User: What is the target?

Reply: It is a terminase from Betaproteobacteria, possibly just one domain of the protein. The site is a mostly helical surface with both hydrophobic and charged side chains.

User: Here is the target sequence: MSRPHSPARAHFERATAEHRAATTTPADRVNANAYELMLLKLAEDKRGLSSIQSIERRAEAKRALLPSYAPWVAGALANESGVQDDVLITVMVWSIDTGDLDTALNIAAYAIEHKLVMPDQYKRQTGCLIAEEVAEFALKAAEITPEITSKLWIVNDLTANEDMPDEVRAKLLKAIGYGLAGGESIDDKRAALDHLKRALALHEKVGVKKDIEKLEREIKNLADDAGAAGAGG

And here is the starting minibinder, 74 residues long: SSSASALSAEDRDRDPDELARDLQRLARDSDDADSLEAVEERIREALASPGMSDESRRALAQAVLEVRRRRRQQ

In silico complex, binder last:
Amino acid sequence: MSRPHSPARAHFERATAEHRAATTTPADRVNANAYELMLLKLAEDKRGLSSIQSIERRAEAKRALLPSYAPWVAGALANESGVQDDVLITVMVWSIDTGDLDTALNIAAYAIEHKLVMPDQYKRQTGCLIAEEVAEFALKAAEITPEITSKLWIVNDLTANEDMPDEVRAKLLKAIGYGLAGGESIDDKRAALDHLKRALALHEKVGVKKDIEKLEREIKNLADDAGAAGAGG
Amino acid sequence: SSSASALSAEDRDRDPDELARDLQRLARDSDDADSLEAVEERIREALASPGMSDESRRALAQAVLEVRRRRRQQ
Repeated sequence: MSRPHSPARAHFERATAEHRAATTTPADRVNANAYELMLLKLAEDKRGLSSIQSIERRAEAKRALLPSYAPWVAGALANESGVQDDVLITVMVWSIDTGDLDTALNIAAYAIEHKLVMPDQYKRQTGCLIAEEVAEFALKAAEITPEITSKLWIVNDLTANEDMPDEVRAKLLKAIGYGLAGGESIDDKRAALDHLKRALALHEKVGVKKDIEKLEREIKNLADDAGAAGAGG
Repeated sequence: SSSASALSAEDRDRDPDELARDLQRLARDSDDADSLEAVEERIREALASPGMSDESRRALAQAVLEVRRRRRQQ
């Protein structure tokens, strides 16, 4: 499709052409010009980010930039046009990187519904990227909190019918499993065990075998303690 | 968060699976922007609750996505 001199330039030219093809009225032409300006802003901001090597410092820089995109995101989601929007998709990715999962999932739901595609540089289908990036965010967190776990459930439902490599699906199941295992409820720990076993079945090398064994012992101890407390009471 | 909790004290005392079923019904029955916003906030908080079954969590995850979709169409 594209005939790039460079991947970034080819992507910009293709995205602009696709957006213009969707516009047919004076109001649509004004929106097309605004989109082109947003793409130029995005390119400038990406250049600034490319000089930052630290993942943490780059996330801070993204966090500082994101408010300047908020009006575009709000307008795109409210308009529901469904046209390809690389600004919107990039903001989705940056929102995950910065931990704003509410904004990320709001955009992700729109992107899945309207079948928006990832820019070529990401080299992943949209559903796969959402699942993997949110799972990785959770797995890198110091703690997978109940709030993060609730977002993982939303990602799981949102991507349930999306195609992705088994190792990506396994990573999402692993993240959910660890989130559930961190609670005190024996029922949550049993659900955690189920999720970790499903992750292992999909991807042998997902890295959960020792955690499964540990969790099985923990559940057994909790069940034994509950039985002893019931006998005493 | 700086906002007030969306779940009442009565909500927190209930069986989480029963709460989930009631929130699904409320989401289905909500038609205006204010009620959709209120139920979305309650569903998000309920999803973070301990002890909810996987089936209830999946149903609430689906419900919140549908509520968000309907809010975009407001």

How do they meet?

Reply: Binder helices 3 and 4, and the loop between them, lie against the target around its Trp153 and Ile154, with salt bridges to either side. All structures and binding effects here are predicted by computer, not measured in a laboratory. Each mutant is compared with the baseline, the best design so far.

User: What do the binder substitutions R44Q and Q73R do together?

Reply: The mutant ranks better and becomes the baseline. In helix 3, binder Arg44 gives up a salt bridge with target Asp102, while Gln44 hydrogen-bonds to the target's Lys151 and Ser150 backbone. In helix 4, binder Gln73 has no steady partner, but Arg73 pairs with target Glu80 and Glu113. Either substitution could supply the gain.

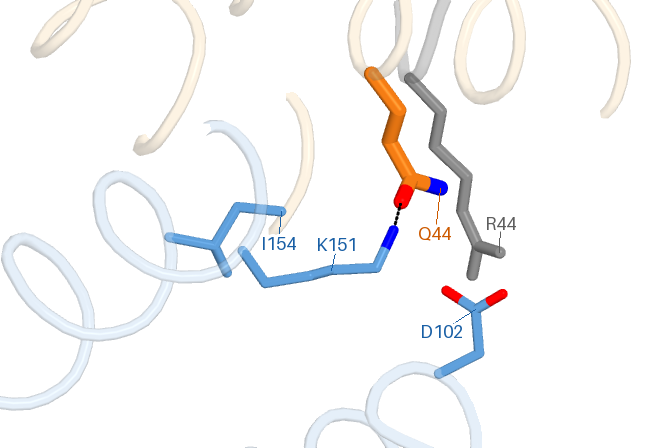
R44Q is shown with target Asp102, Lys151 and Ile154, with the old side chain gray, the new one orange and target residues blue. These views use one predicted model apiece and draw its polar contacts as dashes; some don't hold up in repeat predictions, and the text doesn't count them.

User: What about M52I with R57K?

Reply: This pair ranks far worse. Binder Met52, in the loop, only grazes target Asp188, and isoleucine makes no lasting contact. In helix 4, Lys57 keeps arginine's packing on target Trp153 but loses its salt bridge to Asp188. Backbone hydrogen bonds involving binder Gln44 and Gly51 also disappear. Losing the hold on Asp188 may matter, though neither substitution is isolated.

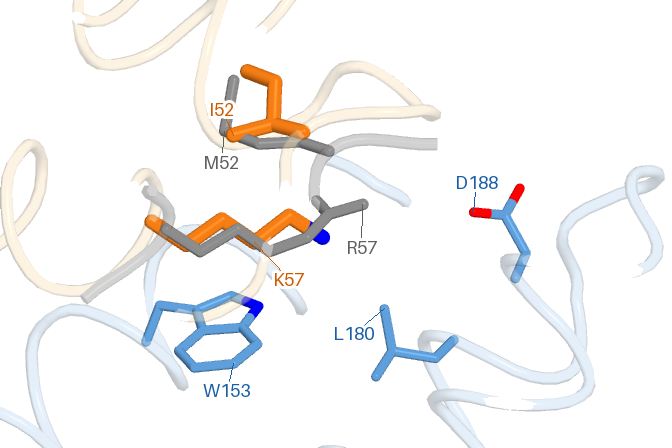
R57K and M52I appear with target Trp153, Leu180 and Asp188.

User: And Q44K with D54E?

Reply: It is predicted to bind worse. Binder Lys44 trades glutamine's hydrogen bonds for a salt bridge with target Asp102. In helix 4, Glu54 gains one with target Arg198 and, like aspartate, rests on Trp153 near the like-charged Asp194. The new charge pairs apparently do not repay the lost hydrogen bonds.

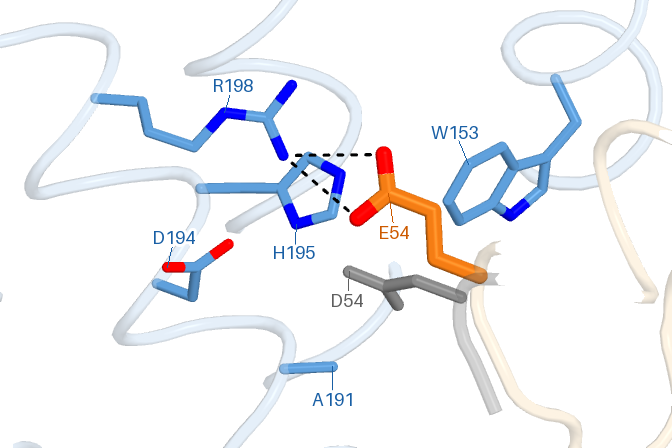
D54E is drawn with target Trp153, Ala191, Asp194, His195 and Arg198.

User: How does R28A fare?

Reply: The ranking stays about the same, and the baseline stands. Binder position 28 is in helix 2, where neither arginine nor alanine steadily touches the target.

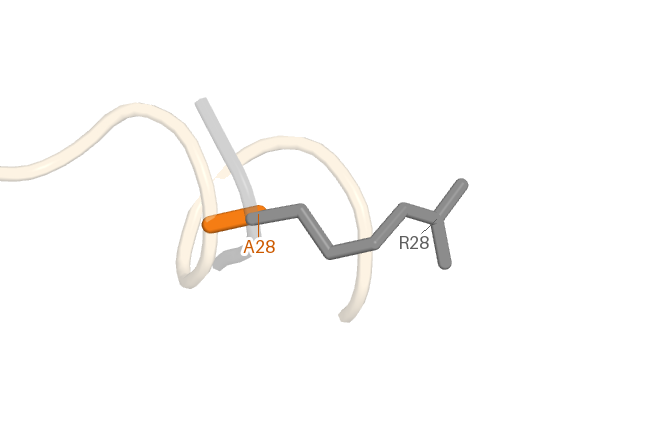
R28A is shown with no target residue close enough to draw.

User: What happens with A48M and R57Y?

Reply: Predicted binding is far worse. In helix 3, binder Ala48 sits against target Pro146; methionine also reaches Glu147 but loses a hydrogen bond to the Ser150 backbone. Binder Tyr57 still meets target Trp153 but has no charge to pair with Asp188, and binder Gln44 loses its hydrogen bonds. Extra bulk, lost charge or both could be responsible.

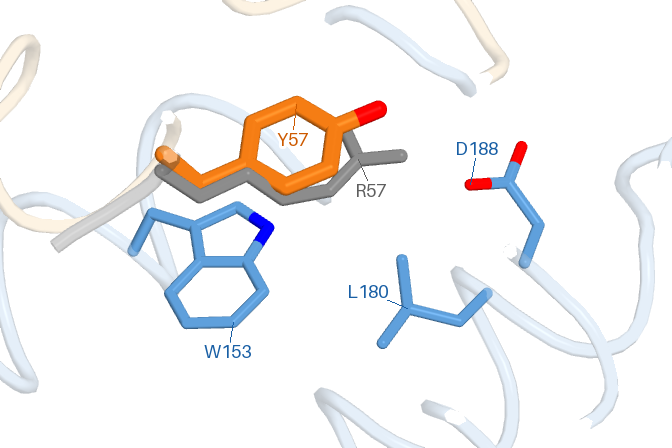
R57Y appears with target Trp153, Leu180 and Asp188.

User: How about D54V with Q62L?

Reply: The mutant ranks far worse, and the binder shifts position. Its Val54 extends aspartate's Trp153 contact to target Leu180, Asp187, Asp188 and Ala191. In helix 4, Leu62 lies against target Ile154 and Asp157, where glutamine only brushes Asp157. However, binder Gln44 loses its hydrogen bonds and Leu47 leaves target Ser150. The added packing seems to come at the expense of helix 3's fit.

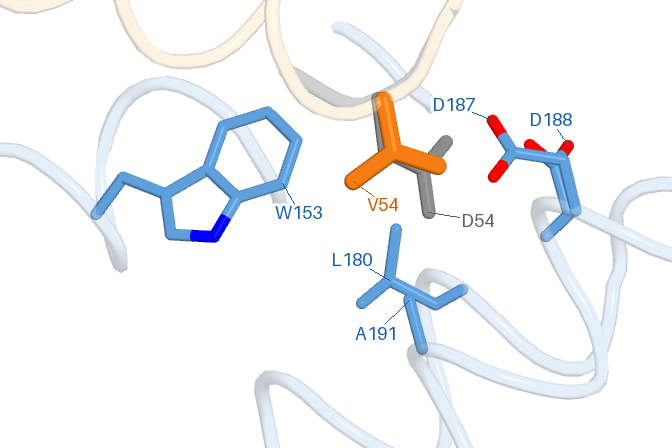
D54V is shown with target Trp153, Leu180, Asp187, Asp188 and Ala191, the old binder laid onto the new pose.

User: What does G51Y do?

Reply: It ranks far worse, with no reliable placement of the binder. In the baseline, the loop's Gly51 makes a backbone hydrogen bond to target Asp188. Glycine permits close approach and unusual backbone angles, and tyrosine probably hinders one or both.

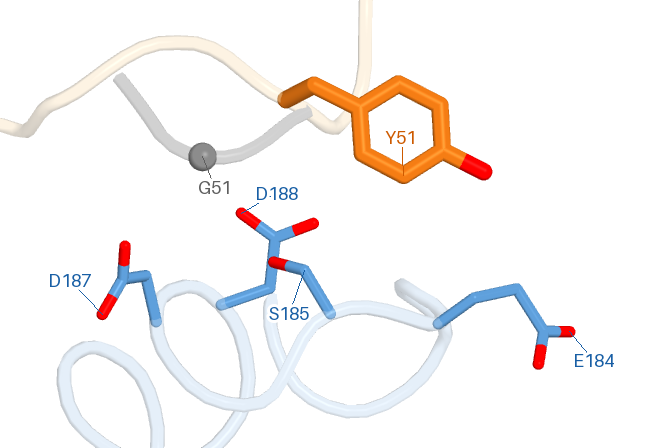
G51Y is drawn with target Glu184, Ser185, Asp187 and Asp188.

User: And L65F?

Reply: Predicted binding is far worse, and the docking becomes uncertain. Binder Leu65, in helix 4, nestles against target Ile154, Asp157 and Leu158. Phenylalanine is also hydrophobic, but its rigid ring may not fit that space.

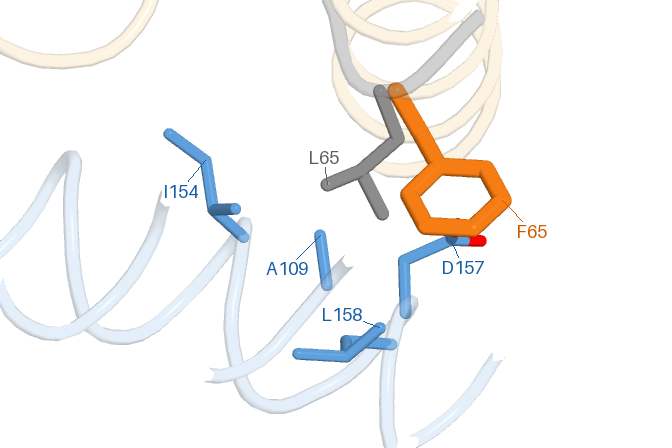
L65F, laid onto the earlier design's pose, appears with target Ala109, Ile154, Asp157 and Leu158.

User: What about L47I?

Reply: This mutant ranks better and is the new baseline, keeping R44Q and Q73R. In helix 3, binder Leu47 rests on target Ser150 and Ile154. Isoleucine keeps both and adds Trp153, although binder Ala61 loses touch with target Asp157. Branching nearer the backbone probably suits this hydrophobic patch without adding volume.

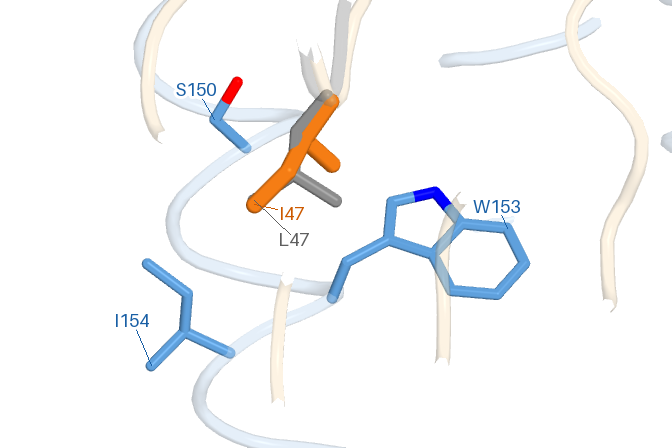
L47I is shown with target Ser150, Trp153 and Ile154.

User: How does D22H compare?

Reply: It ranks about level and is not carried forward. Neither aspartate nor histidine at this spot in binder helix 2 has a lasting target contact.

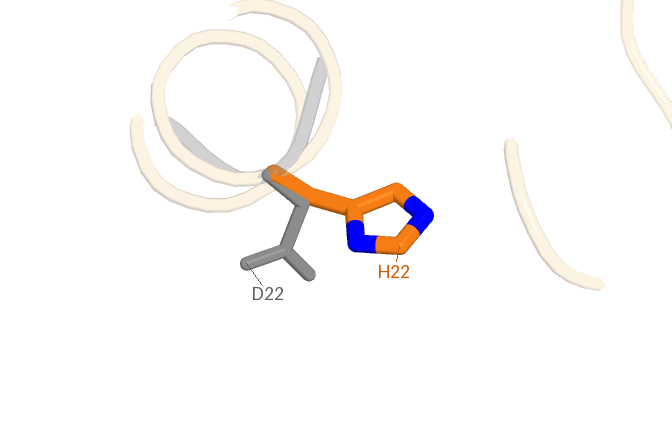
D22H appears with no target residue near enough to draw.

User: What do A48G and Q62R do together?

Reply: Predicted binding is essentially unchanged, so the baseline stays. Binder Gly48 only skims target Pro146 and Ser150, losing alanine's packing on Pro146. Binder Arg62 turns glutamine's faint contact with target Asp157 into a salt bridge. A loss and a gain may cancel, or both may be minor.

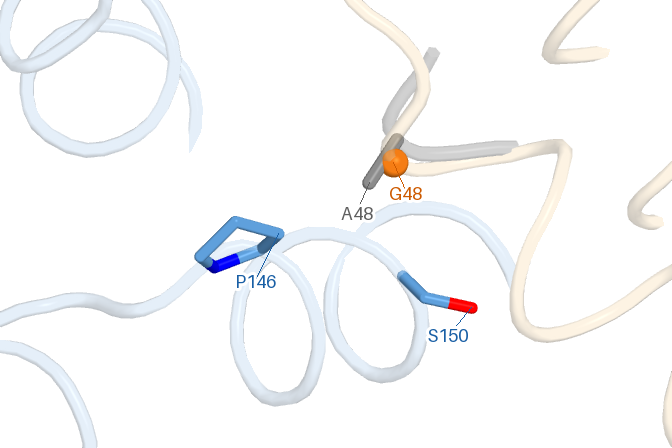
A48G is drawn with target Pro146 and Ser150.

User: And Q62Y?

Reply: That one ranks far worse. Binder Tyr62 just brushes target Asp157, as glutamine does, while binder Ala48 and Ala61 actually gain contacts. The contacts do not explain the drop.

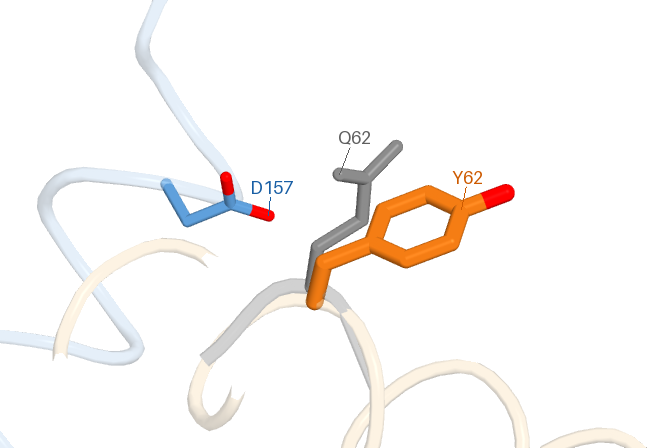
Q62Y is shown with target Asp157.

User: What happens with G51A?

Reply: The mutant is predicted to bind far worse. Binder Ala51 loses glycine's backbone hydrogen bond to target Asp188. Binder Arg57 loses its salt bridge there too, and Arg58 and Ala61 come off target Trp153. Together with the tyrosine result, this suggests that even a methyl group disturbs the loop's fit.

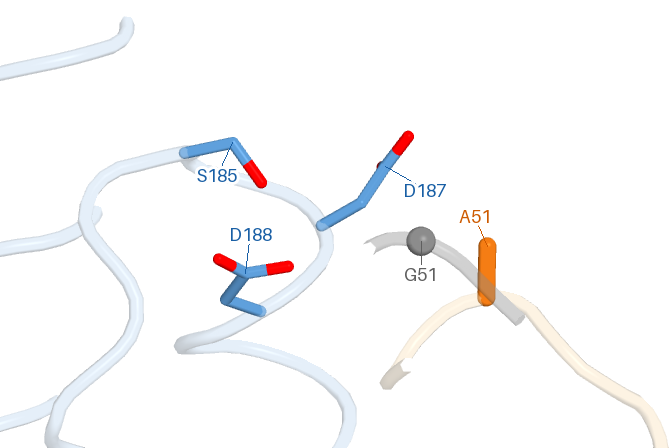
G51A appears with target Ser185, Asp187 and Asp188.

User: What about R57Y alone?

Reply: It ranks far worse, and no dependable pose emerges. Binder Arg57 both lies on target Trp153 and pairs with Asp188, whereas tyrosine offers a ring but no positive charge. This substitution could therefore account for the earlier drop alongside A48M, though that does not clear the methionine.

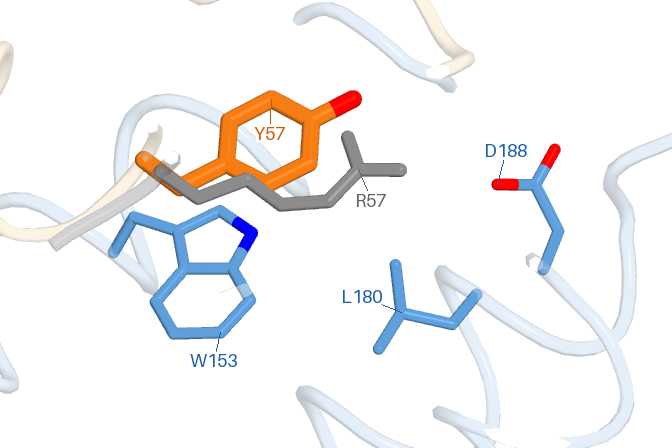
R57Y is drawn with target Trp153, Leu180 and Asp188.

User: How does P50D fare?

Reply: The ranking hardly moves, and the baseline is retained. In the binder loop, Pro50 grazes target Asp188. Aspartate adds hydrogen bonds with target Glu184 and Ser185 but brings a negative charge near Asp188, which may offset them.

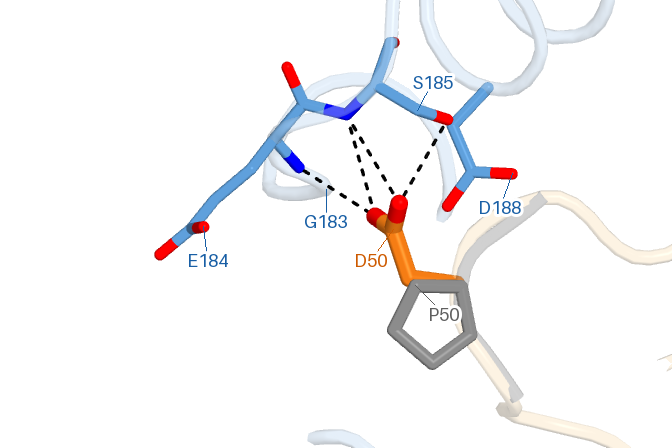
P50D is shown with target Gly183, Glu184, Ser185 and Asp188.

User: And A48Y?

Reply: Predicted binding is far worse. Binder Tyr48 spreads beyond alanine's Pro146 contact to target Glu147 and Ser150, but binder Gln44 leaves target Ile154 and Ala61 leaves Trp153. The large ring probably props the binder away from the central patch.

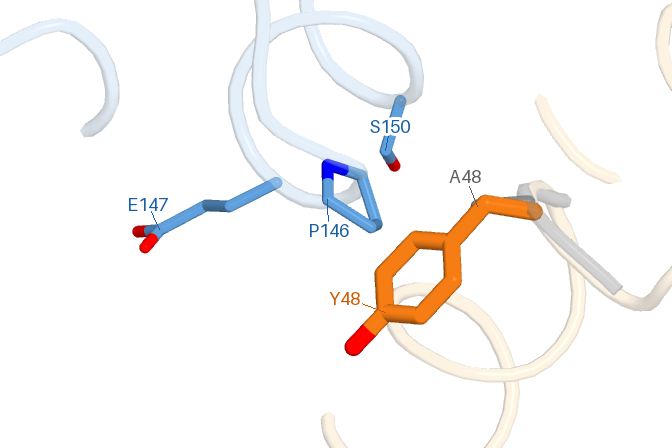
A48Y appears with target Pro146, Glu147 and Ser150.

User: What does R57F do?

Reply: It ranks far worse, without a trustworthy pose. Phenylalanine might pack on target Trp153 as binder Arg57 does, but it cannot form the salt bridge to Asp188. The lysine and tyrosine mutants also lack that bridge, suggesting that arginine's reach and charge are both needed.

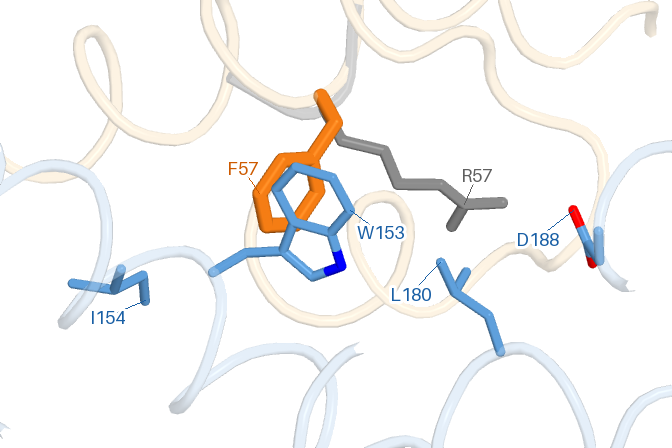
R57F, laid onto the earlier design's pose, is drawn with target Trp153, Ile154, Leu180 and Asp188.

User: How about Q44H with A48L?

Reply: The pair ranks worse. Binder His44 hydrogen-bonds to target Ser150 but loses glutamine's bond to Lys151 and its contact with Ile154. Binder Leu48 adds target Thr149 and Ser150 to alanine's Pro146 contact. Meanwhile, binder Ile47 leaves target Trp153 and Ile154, and Gly51 loses its bond to Asp188. Crowding at position 48 would fit the other bulky substitutions there, but histidine may contribute.

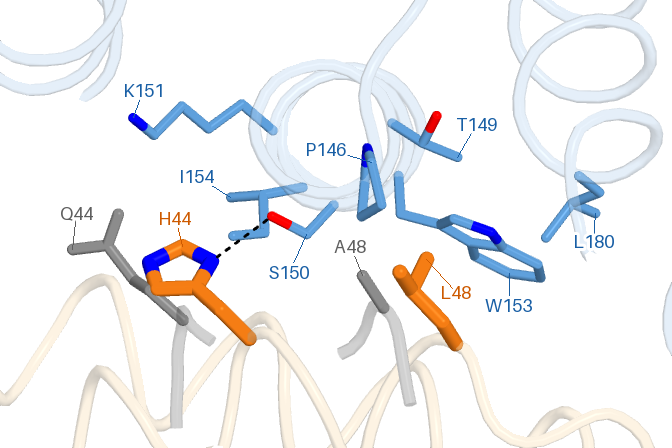
Q44H and A48L are shown with target Pro146, Thr149, Ser150, Lys151, Trp153, Ile154 and Leu180.

User: Which design is best overall?

Reply: The one carrying R44Q, L47I and Q73R. It ranks far better than the start and has a confidently predicted interface.

Its sequence is: SSSASALSAEDRDRDPDELARDLQRLARDSDDADSLEAVEERIQEAIASPGMSDESRRALAQAVLEVRRRRRRQ

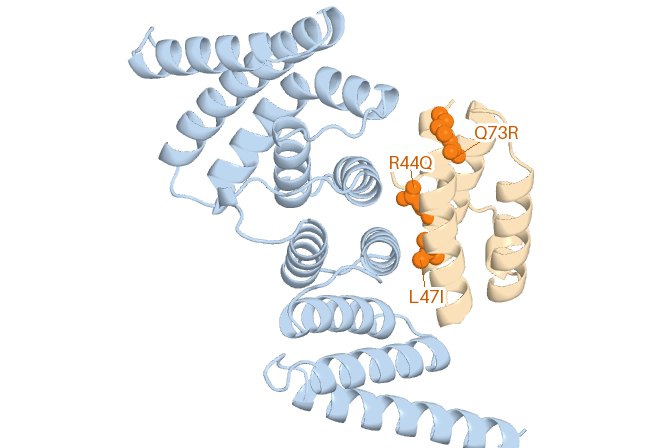
The whole final complex shows the target in pale blue, the binder in pale orange and the side chains that differ from the start as orange spheres.

User: What does this target want from a binder?

Reply: The predictions favor close aliphatic packing at the center. Binder Ile47 and Ala61 cover target Trp153 and Ile154, with Val64 and Leu65 extending the patch toward Leu158. On one side, target Asp188 is best met by glycine at binder position 51 and arginine at 57.

On the other side, binder Arg68, Arg69 and Arg72 supply positive charge for target Asp102, Glu80 and Glu113. Neutral Gln44 hydrogen-bonds to target Ser150 and Lys151, although its benefit is never separated from that of Arg73, whose salt bridges do not persist in the final model.

The predictions argue for keeping binder position 48 small, and against any side chain at 51, replacing Arg57, phenylalanine at 65 or tyrosine at 62. The helix 2 substitutions make little difference. Extra contacts are a poor guide on their own, especially when they displace the binder from target Ser150, Trp153, Ile154 or Asp188.